Mutating a minibinder against a NIPSNAP family protein

The target, a NIPSNAP family protein from Actinoplanes (possibly a single domain of it): MITCVVHYTIDPAQIPAFERFAHEWMRLVAAHGGIHHGYFLPAEGASDRAEALFSFDSLAAYEQYRTRFGVDPEFIAADRIRDESGCVLRYERTFMRPLLPPAA

The starting binder, 69 residues long: GWKAVVTPKNEWLLQVLLMDGDVMMAEYGIPKDKEYTEEELRAIVEEAKEAFKDNFSPEDLENAEIIIQ

Modelled complex:
């Protein structure tokens, strides 16, 4: 299992749009065989940082799904929320080995 | 070897992909709010390298071939 870790710099004035974007991505990842571990939004400290974590079986599985995300109408529509609102000012994506608690 | 590939992600975003051969190691993205000159695109690659300086060796990042698409 490999976890995609995304660090976002967001526009604090556009957090509602970022939330709409995040809700669609959480649903779509789950519908397409991934495990989304959630989005984490500003609370205390920096007002413009957010995190997202989601996992796939392998980096190879992620590479296959990445190309399909670019052509899937639902993912395109979800990404348009992010892109047309300008809620994401920058993002950094890396991959990590997960160490997760047991499922409830 | 390592590559830094600068390419549009879509009509709104520009991305820098840090690659080790054919394996994507990291992705850095910003809004594409203008047409960027080659010099500006190379500066964006340096921003991406700085963002991941603690993730990868300095030598791999410094020696990455810059590919502008």
């Amino acid at each position: 299992m490999i976890t995609c870790v995304v660090h976002y710099t967001i526009d604090p004035a556009q957090i509602p749009a970022f939330e709409r974007f995040a809700h669609e991505w959480m649903r779509l990842v789950a519908a397409h065989g991934g495990i989304h571990h959630g989005y984490f939004l500003p609370a205390e400290g920096a007002s413009d940082r957010a995190e997202a974590l989601f996992s796939f079986d392998s980096l190879a599985a992620y590479e296959q799904y990445r190309t399909r995300f670019g052509v899937d109408p639902e993912f395109i529509a979800a990404d348009r929320i992010r892109d047309e609102s300008g809620c994401v000012l920058r993002y950094e994506r890396t991959f990590m080995r997960p160490l997760l608690p047991p499922a409830a | 070897g390592w590559k830094a590939v600068v390419t549009p992600k879509n009509e709104w975003l520009l991305q820098v992909l840090l690659m080790d051969g054919d394996v994507m190691m990291a992705e850095y993205g910003i809004p594409k709010d203008k047409e960027y000159t080659e010099e500006e695109l190379r500066a964006i690659v340096e921003e991406a390298k700085e963002a991941f300086k603690d993730n990868f060796s300095p030598e791999d990042l410094e020696n990455a071939e810059i590919i502008i698409q």

The site spans target strand residues L89 to F95, helix residues including Y62, R66, D79, R82 and D83, and nearby loops. None of these binders has been made or tested, so every structure and binding effect is a prediction. Each step mutates the best design so far and is compared with it.

Step 1. Would L to M at position 13 tighten or loosen the grip on the target? Prediction: Neither, likely. In the binder's second strand, L13 rests against target D83, whereas the more flexible M13 meets target Y91. Binder W12 also loses target E84. The exchange seems to bring no net gain, and L13 stays.

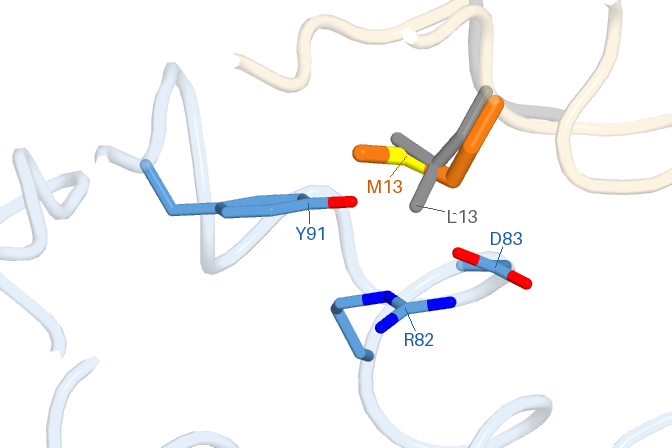
L to M at position 13 beside target R82, D83 and Y91, with the old side chain gray, the new one orange and target residues blue. Here and below, any dashes link polar atoms that lie close in one sampled model; the text counts only contacts that most of the models share.

Step 2. Does M to K at position 24 make this a weaker binder? Prediction: Yes, weaker. M24, in the third strand, lies against target Y62, R66 and F95. K24 gives up that packing and puts a positive charge near R66, a likely cost that a new contact between binder K9 and target Y91 does not offset. M24 stays.

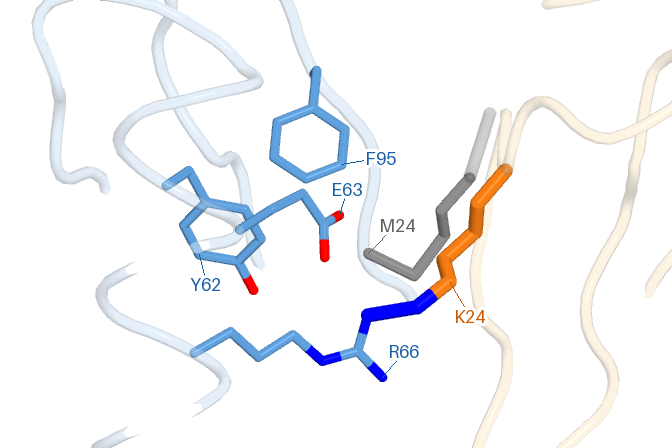
M to K at position 24, with target Y62, E63, R66 and F95.

Step 3. Would G to N at position 29 disrupt binding? Prediction: Yes, severely. G29, in the third strand, forms a backbone hydrogen bond with the backbone of target Y91. With N29, the binder cannot be placed reliably on the target. There may be no room for a side chain where the strands pair, and G29 stays.

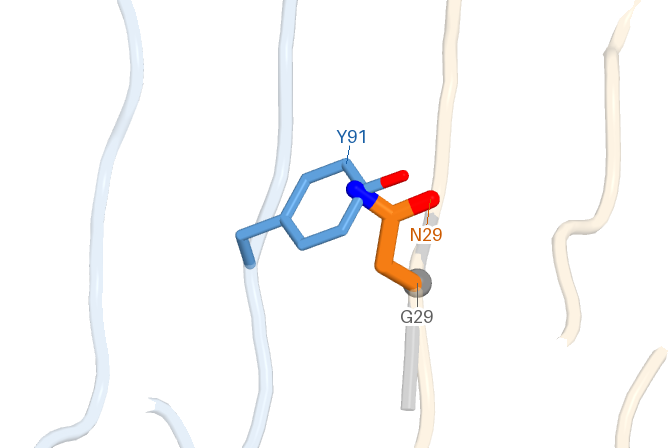
G to N at position 29, overlaid on the earlier design's pose, with target Y91.

Step 4. Would N to H at position 55 strengthen or weaken the hold? Prediction: Neither, likely. N55, in the binder's helix, only grazes target T94. The larger H55 ring settles against it, but this extra contact appears to add little. The mutation is not kept.

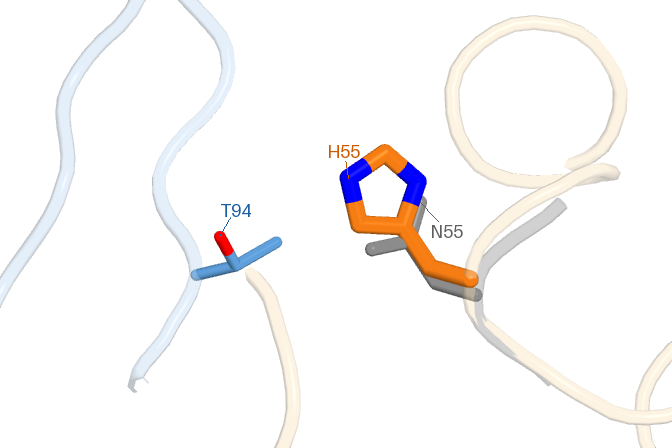
N to H at position 55, with target T94.

Step 5. Do A to Q at position 26 and E to R at position 27 make this a weaker binder? Prediction: Yes, much weaker. In the third strand, A26 just brushes target R93 and T94. E27 hydrogen-bonds to target Y91 and holds R93 through both a salt bridge and backbone pairing. The variant has no dependable bound arrangement. Placing a positive charge by R93 is a plausible cause, though Q26 may contribute. Both mutations are dropped.

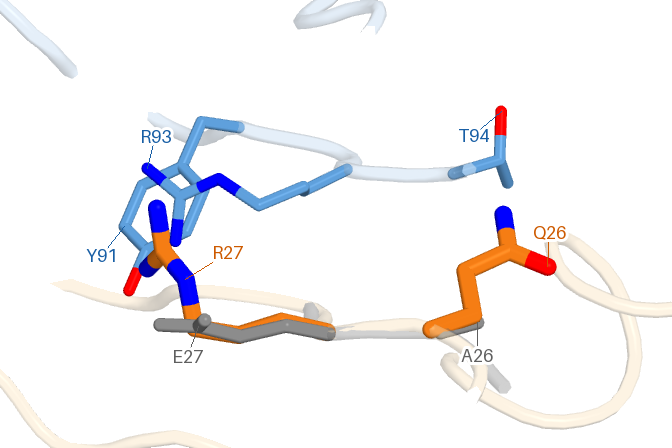
A to Q at position 26 and E to R at position 27, overlaid on the earlier design's pose, with target Y91, R93 and T94.

Step 6. Would F to Y at position 52 disrupt binding? Prediction: Yes, badly. From the helix, F52 presses on target E92, R93 and T94. Y52 keeps the E92 contact and hydrogen-bonds to the R93 backbone, but no longer packs against R93 or T94. Binder M25 gains a backbone hydrogen bond to T94, and binder A51 contacts E92. These gains do not rescue it, suggesting that the spot suits a nonpolar ring. F52 stays.

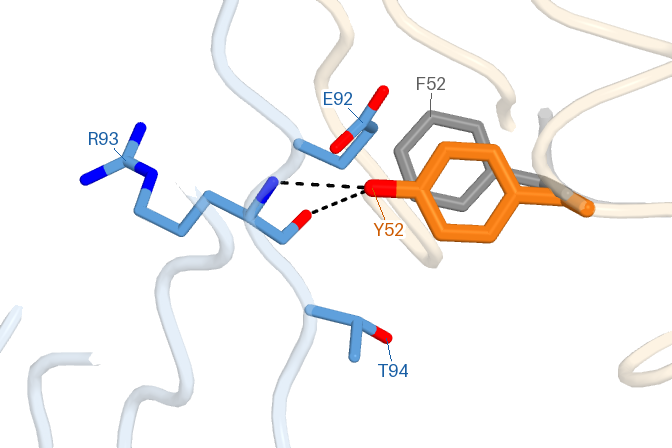
F to Y at position 52, with target E92, R93 and T94.

Step 7. Would L to F at position 13 tighten or loosen the grip? Prediction: Probably neither. The ring trades leucine's contact with target D83 for target R82, V88 and Y91. Binder K9 gains Y91, while binder W12 loses target E84. The position seems tolerant of different hydrophobic shapes, and L13 again stays.

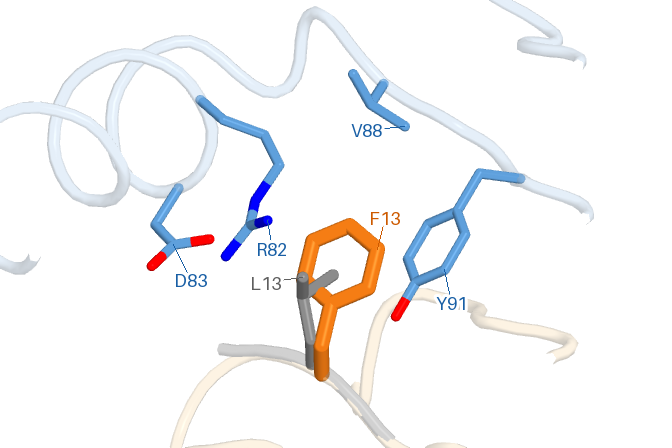
L to F at position 13, with target R82, D83, V88 and Y91.

Step 8. Does G to K at position 29 weaken the binder? Prediction: Yes, greatly. As with asparagine, no reliable complex emerges to preserve the backbone bond between G29 and target Y91. Two quite different side chains giving the same result suggests that this spot needs glycine's small size or backbone freedom. G29 stays.

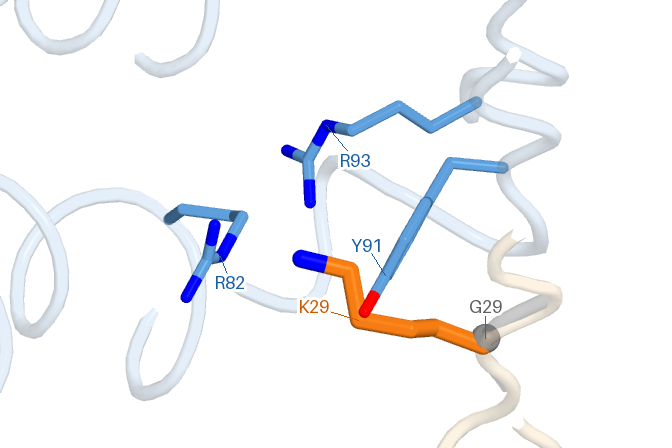
G to K at position 29, overlaid on the earlier design's pose, with target R82, Y91 and R93.

Step 9. Would L to I at position 17 disrupt binding? Prediction: No, binding looks undisturbed. Either side chain at this second-strand position only skims target R66, so moving the branch point probably matters little to the interface. L17 stays.

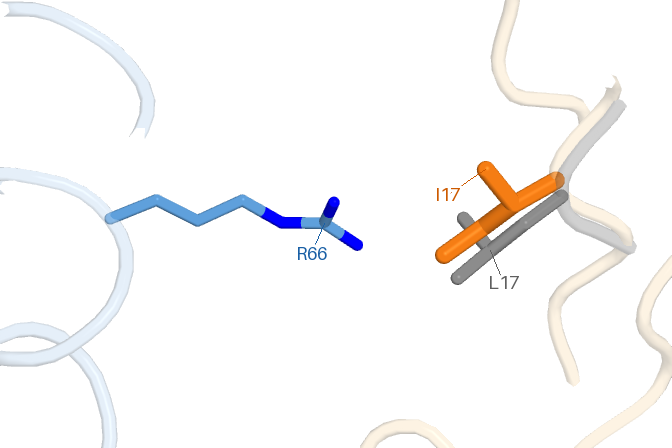
L to I at position 17, with target R66.

Step 10. Would A to E at position 51 tighten or loosen the grip? Prediction: Loosen it considerably. A51, in the helix, makes only glancing contact with target E92. E51 brings a second negative charge there, while binder I30 loses target R90 and binder F52 loses target T94. Repulsion may be unsettling the surrounding packing. A51 stays.

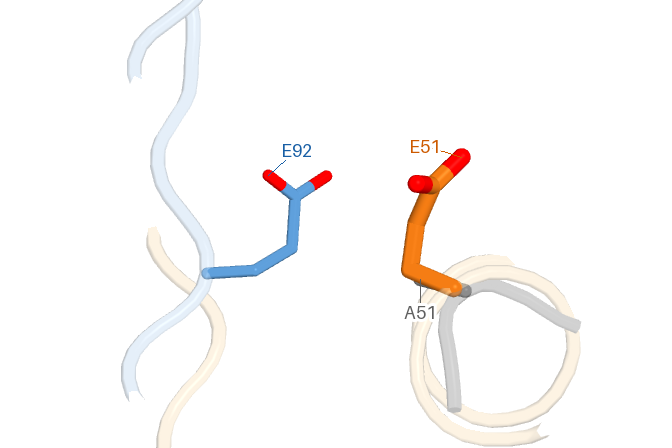
A to E at position 51, with target E92.

Step 11. Do M to P at position 24 and F to D at position 52 make this a weaker binder? Prediction: Yes, far weaker. The side chains that cover target Y62, R66 and F95 and target E92 to T94 both go, and the binder's placement becomes uncertain. Proline can distort a strand, and aspartate could repel E92, but their effects cannot be separated here. Neither is kept.

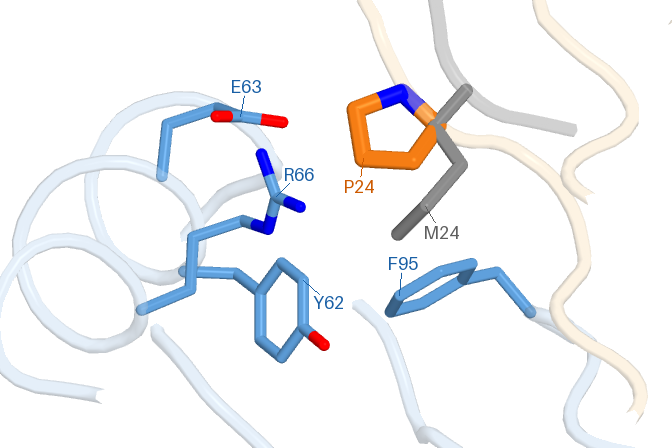
M to P at position 24, with target Y62, E63, R66 and F95.

Step 12. Would W to F at position 12 and D to T at position 33 disrupt binding? Prediction: No, they enhance it. Both sit in binder loops. W12 leans on target D83 and E84, while the smaller F12 keeps only D83. Position 33 makes no lasting target contact before or after. Binder K9 gains a hydrogen bond to target Y91, while binder L13 loses D83 and binder M24 loses target Y62. The contacts do not clearly explain the gain, and neither mutation can be credited alone. Both are carried forward in the new best design so far.

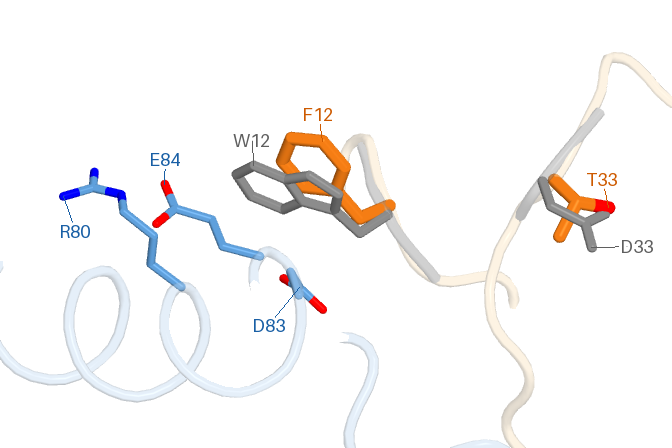
W to F at position 12 and D to T at position 33, with target R80, D83 and E84.

Step 13. Would F to Y at position 12 and M to D at position 25 tighten or loosen the grip? Prediction: Loosen it. Y12 rests on target D83 just as F12 does. In the third strand, M25 grazes target T94 and F95, and D25 grazes target R93 as well. Binder K9 no longer sits close to the like charge of R93, but binder M24 loses F95. That lost packing may be the cost, though either mutation could be responsible. Both are dropped.

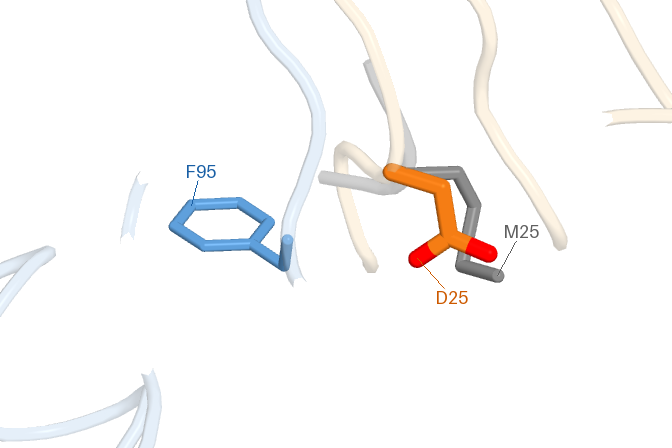
M to D at position 25, with target F95.

Step 14. Does L to M at position 13, now alongside F12 and T33, make this a weaker binder? Prediction: No, a stronger one. In this design L13 already touches target Y91, and M13 keeps that contact while reaching target R82. Binder K9 switches from hydrogen bonding with Y91 to packing against it. The same mutation is neutral in step 1, so its value seems to depend on its surroundings, perhaps the smaller ring next door. M13 is carried forward.

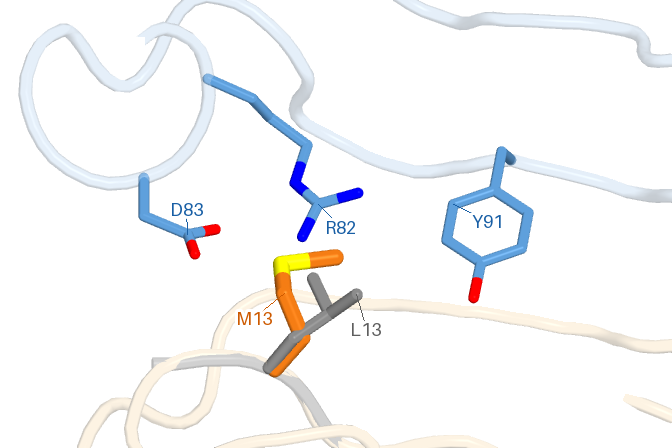
L to M at position 13, with target R82, D83 and Y91.

Step 15. Would K to Y at position 9 disrupt binding? Prediction: No, it enhances binding. K9, in the first strand, touches target Y91 but holds its positive charge near target R66 and R93. Y9 instead lies against target F69 and D79 and hydrogen-bonds to D79. Both the relief of repulsion and the new contacts probably help. Y9 is carried forward.

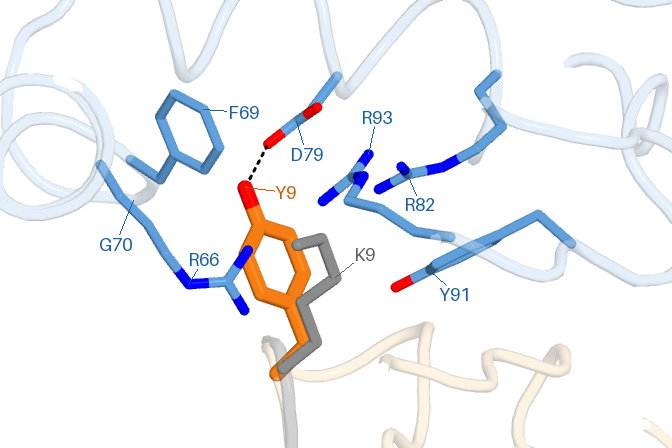
K to Y at position 9, with target R66, F69, G70, D79, R82, Y91 and R93.

Step 16. Would L to Y at position 14 and I to V at position 30 tighten or loosen the grip? Prediction: Loosen it greatly. Position 14, in the second strand, has no stable target contact either way. In the third strand, I30 sits against target R90, whereas the shorter V30 only brushes L89 and R90. Binder Y9 also stops packing against target D79. Lost packing may explain the drop, but Y14 could equally disturb the binder's fold. Neither is kept.

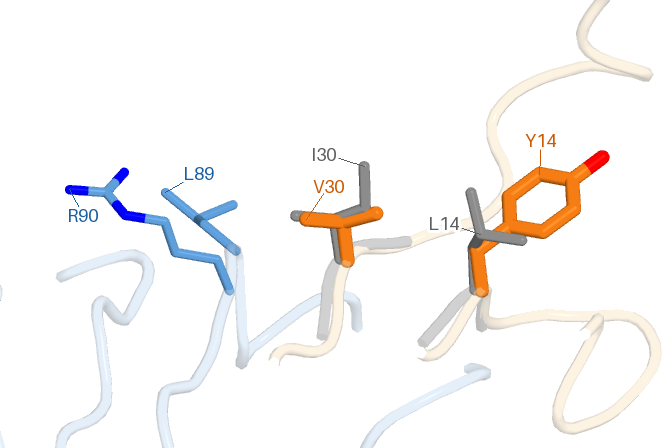
L to Y at position 14 and I to V at position 30, with target L89 and R90.

The best design overall comes from step 15 and carries Y9, F12, M13 and T33. It is predicted to bind far better than the starting binder, with a confidently modelled interface.

Its sequence: GWKAVVTPYNEFMLQVLLMDGDVMMAEYGIPKTKEYTEEELRAIVEEAKEAFKDNFSPEDLENAEIIIQ

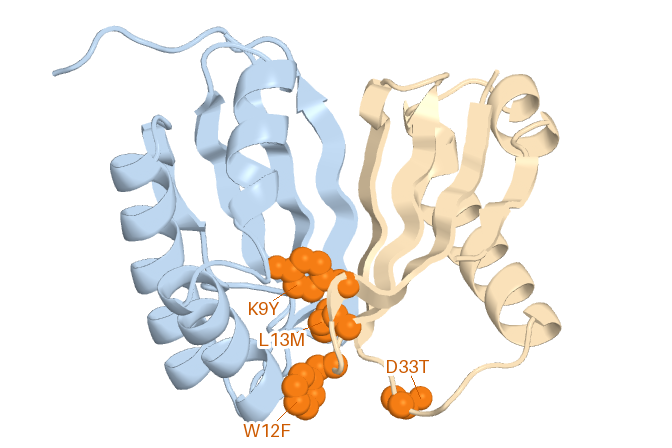
The whole final complex, with the target pale blue, the binder pale orange and the side chains that differ from the start as orange spheres.

The predictions favor a binder strand paired with target Y91 and R93, with glycine at position 29. Glutamate at position 27 complements target R66 and R93, while binder Y28, I30 and P31 cover target L89, R90 and E92. On either side, they favor nonpolar packing: methionine at position 24 against target R66 and F95, and phenylalanine at position 52 against target E92 and T94.

Toward the target's helices, they favor tyrosine at position 9 for target F69 and D79, and methionine at position 13 for target R82 and Y91, at least in a binder with F12 and T33. Binder N10 and Q15 supply hydrogen bonds to target D83 and R66, respectively, though neither is varied here.

The predictions argue against positive charge near target R66 and R93, negative charge near target E92, a side chain at position 29 and a hydroxyl on the ring at position 52.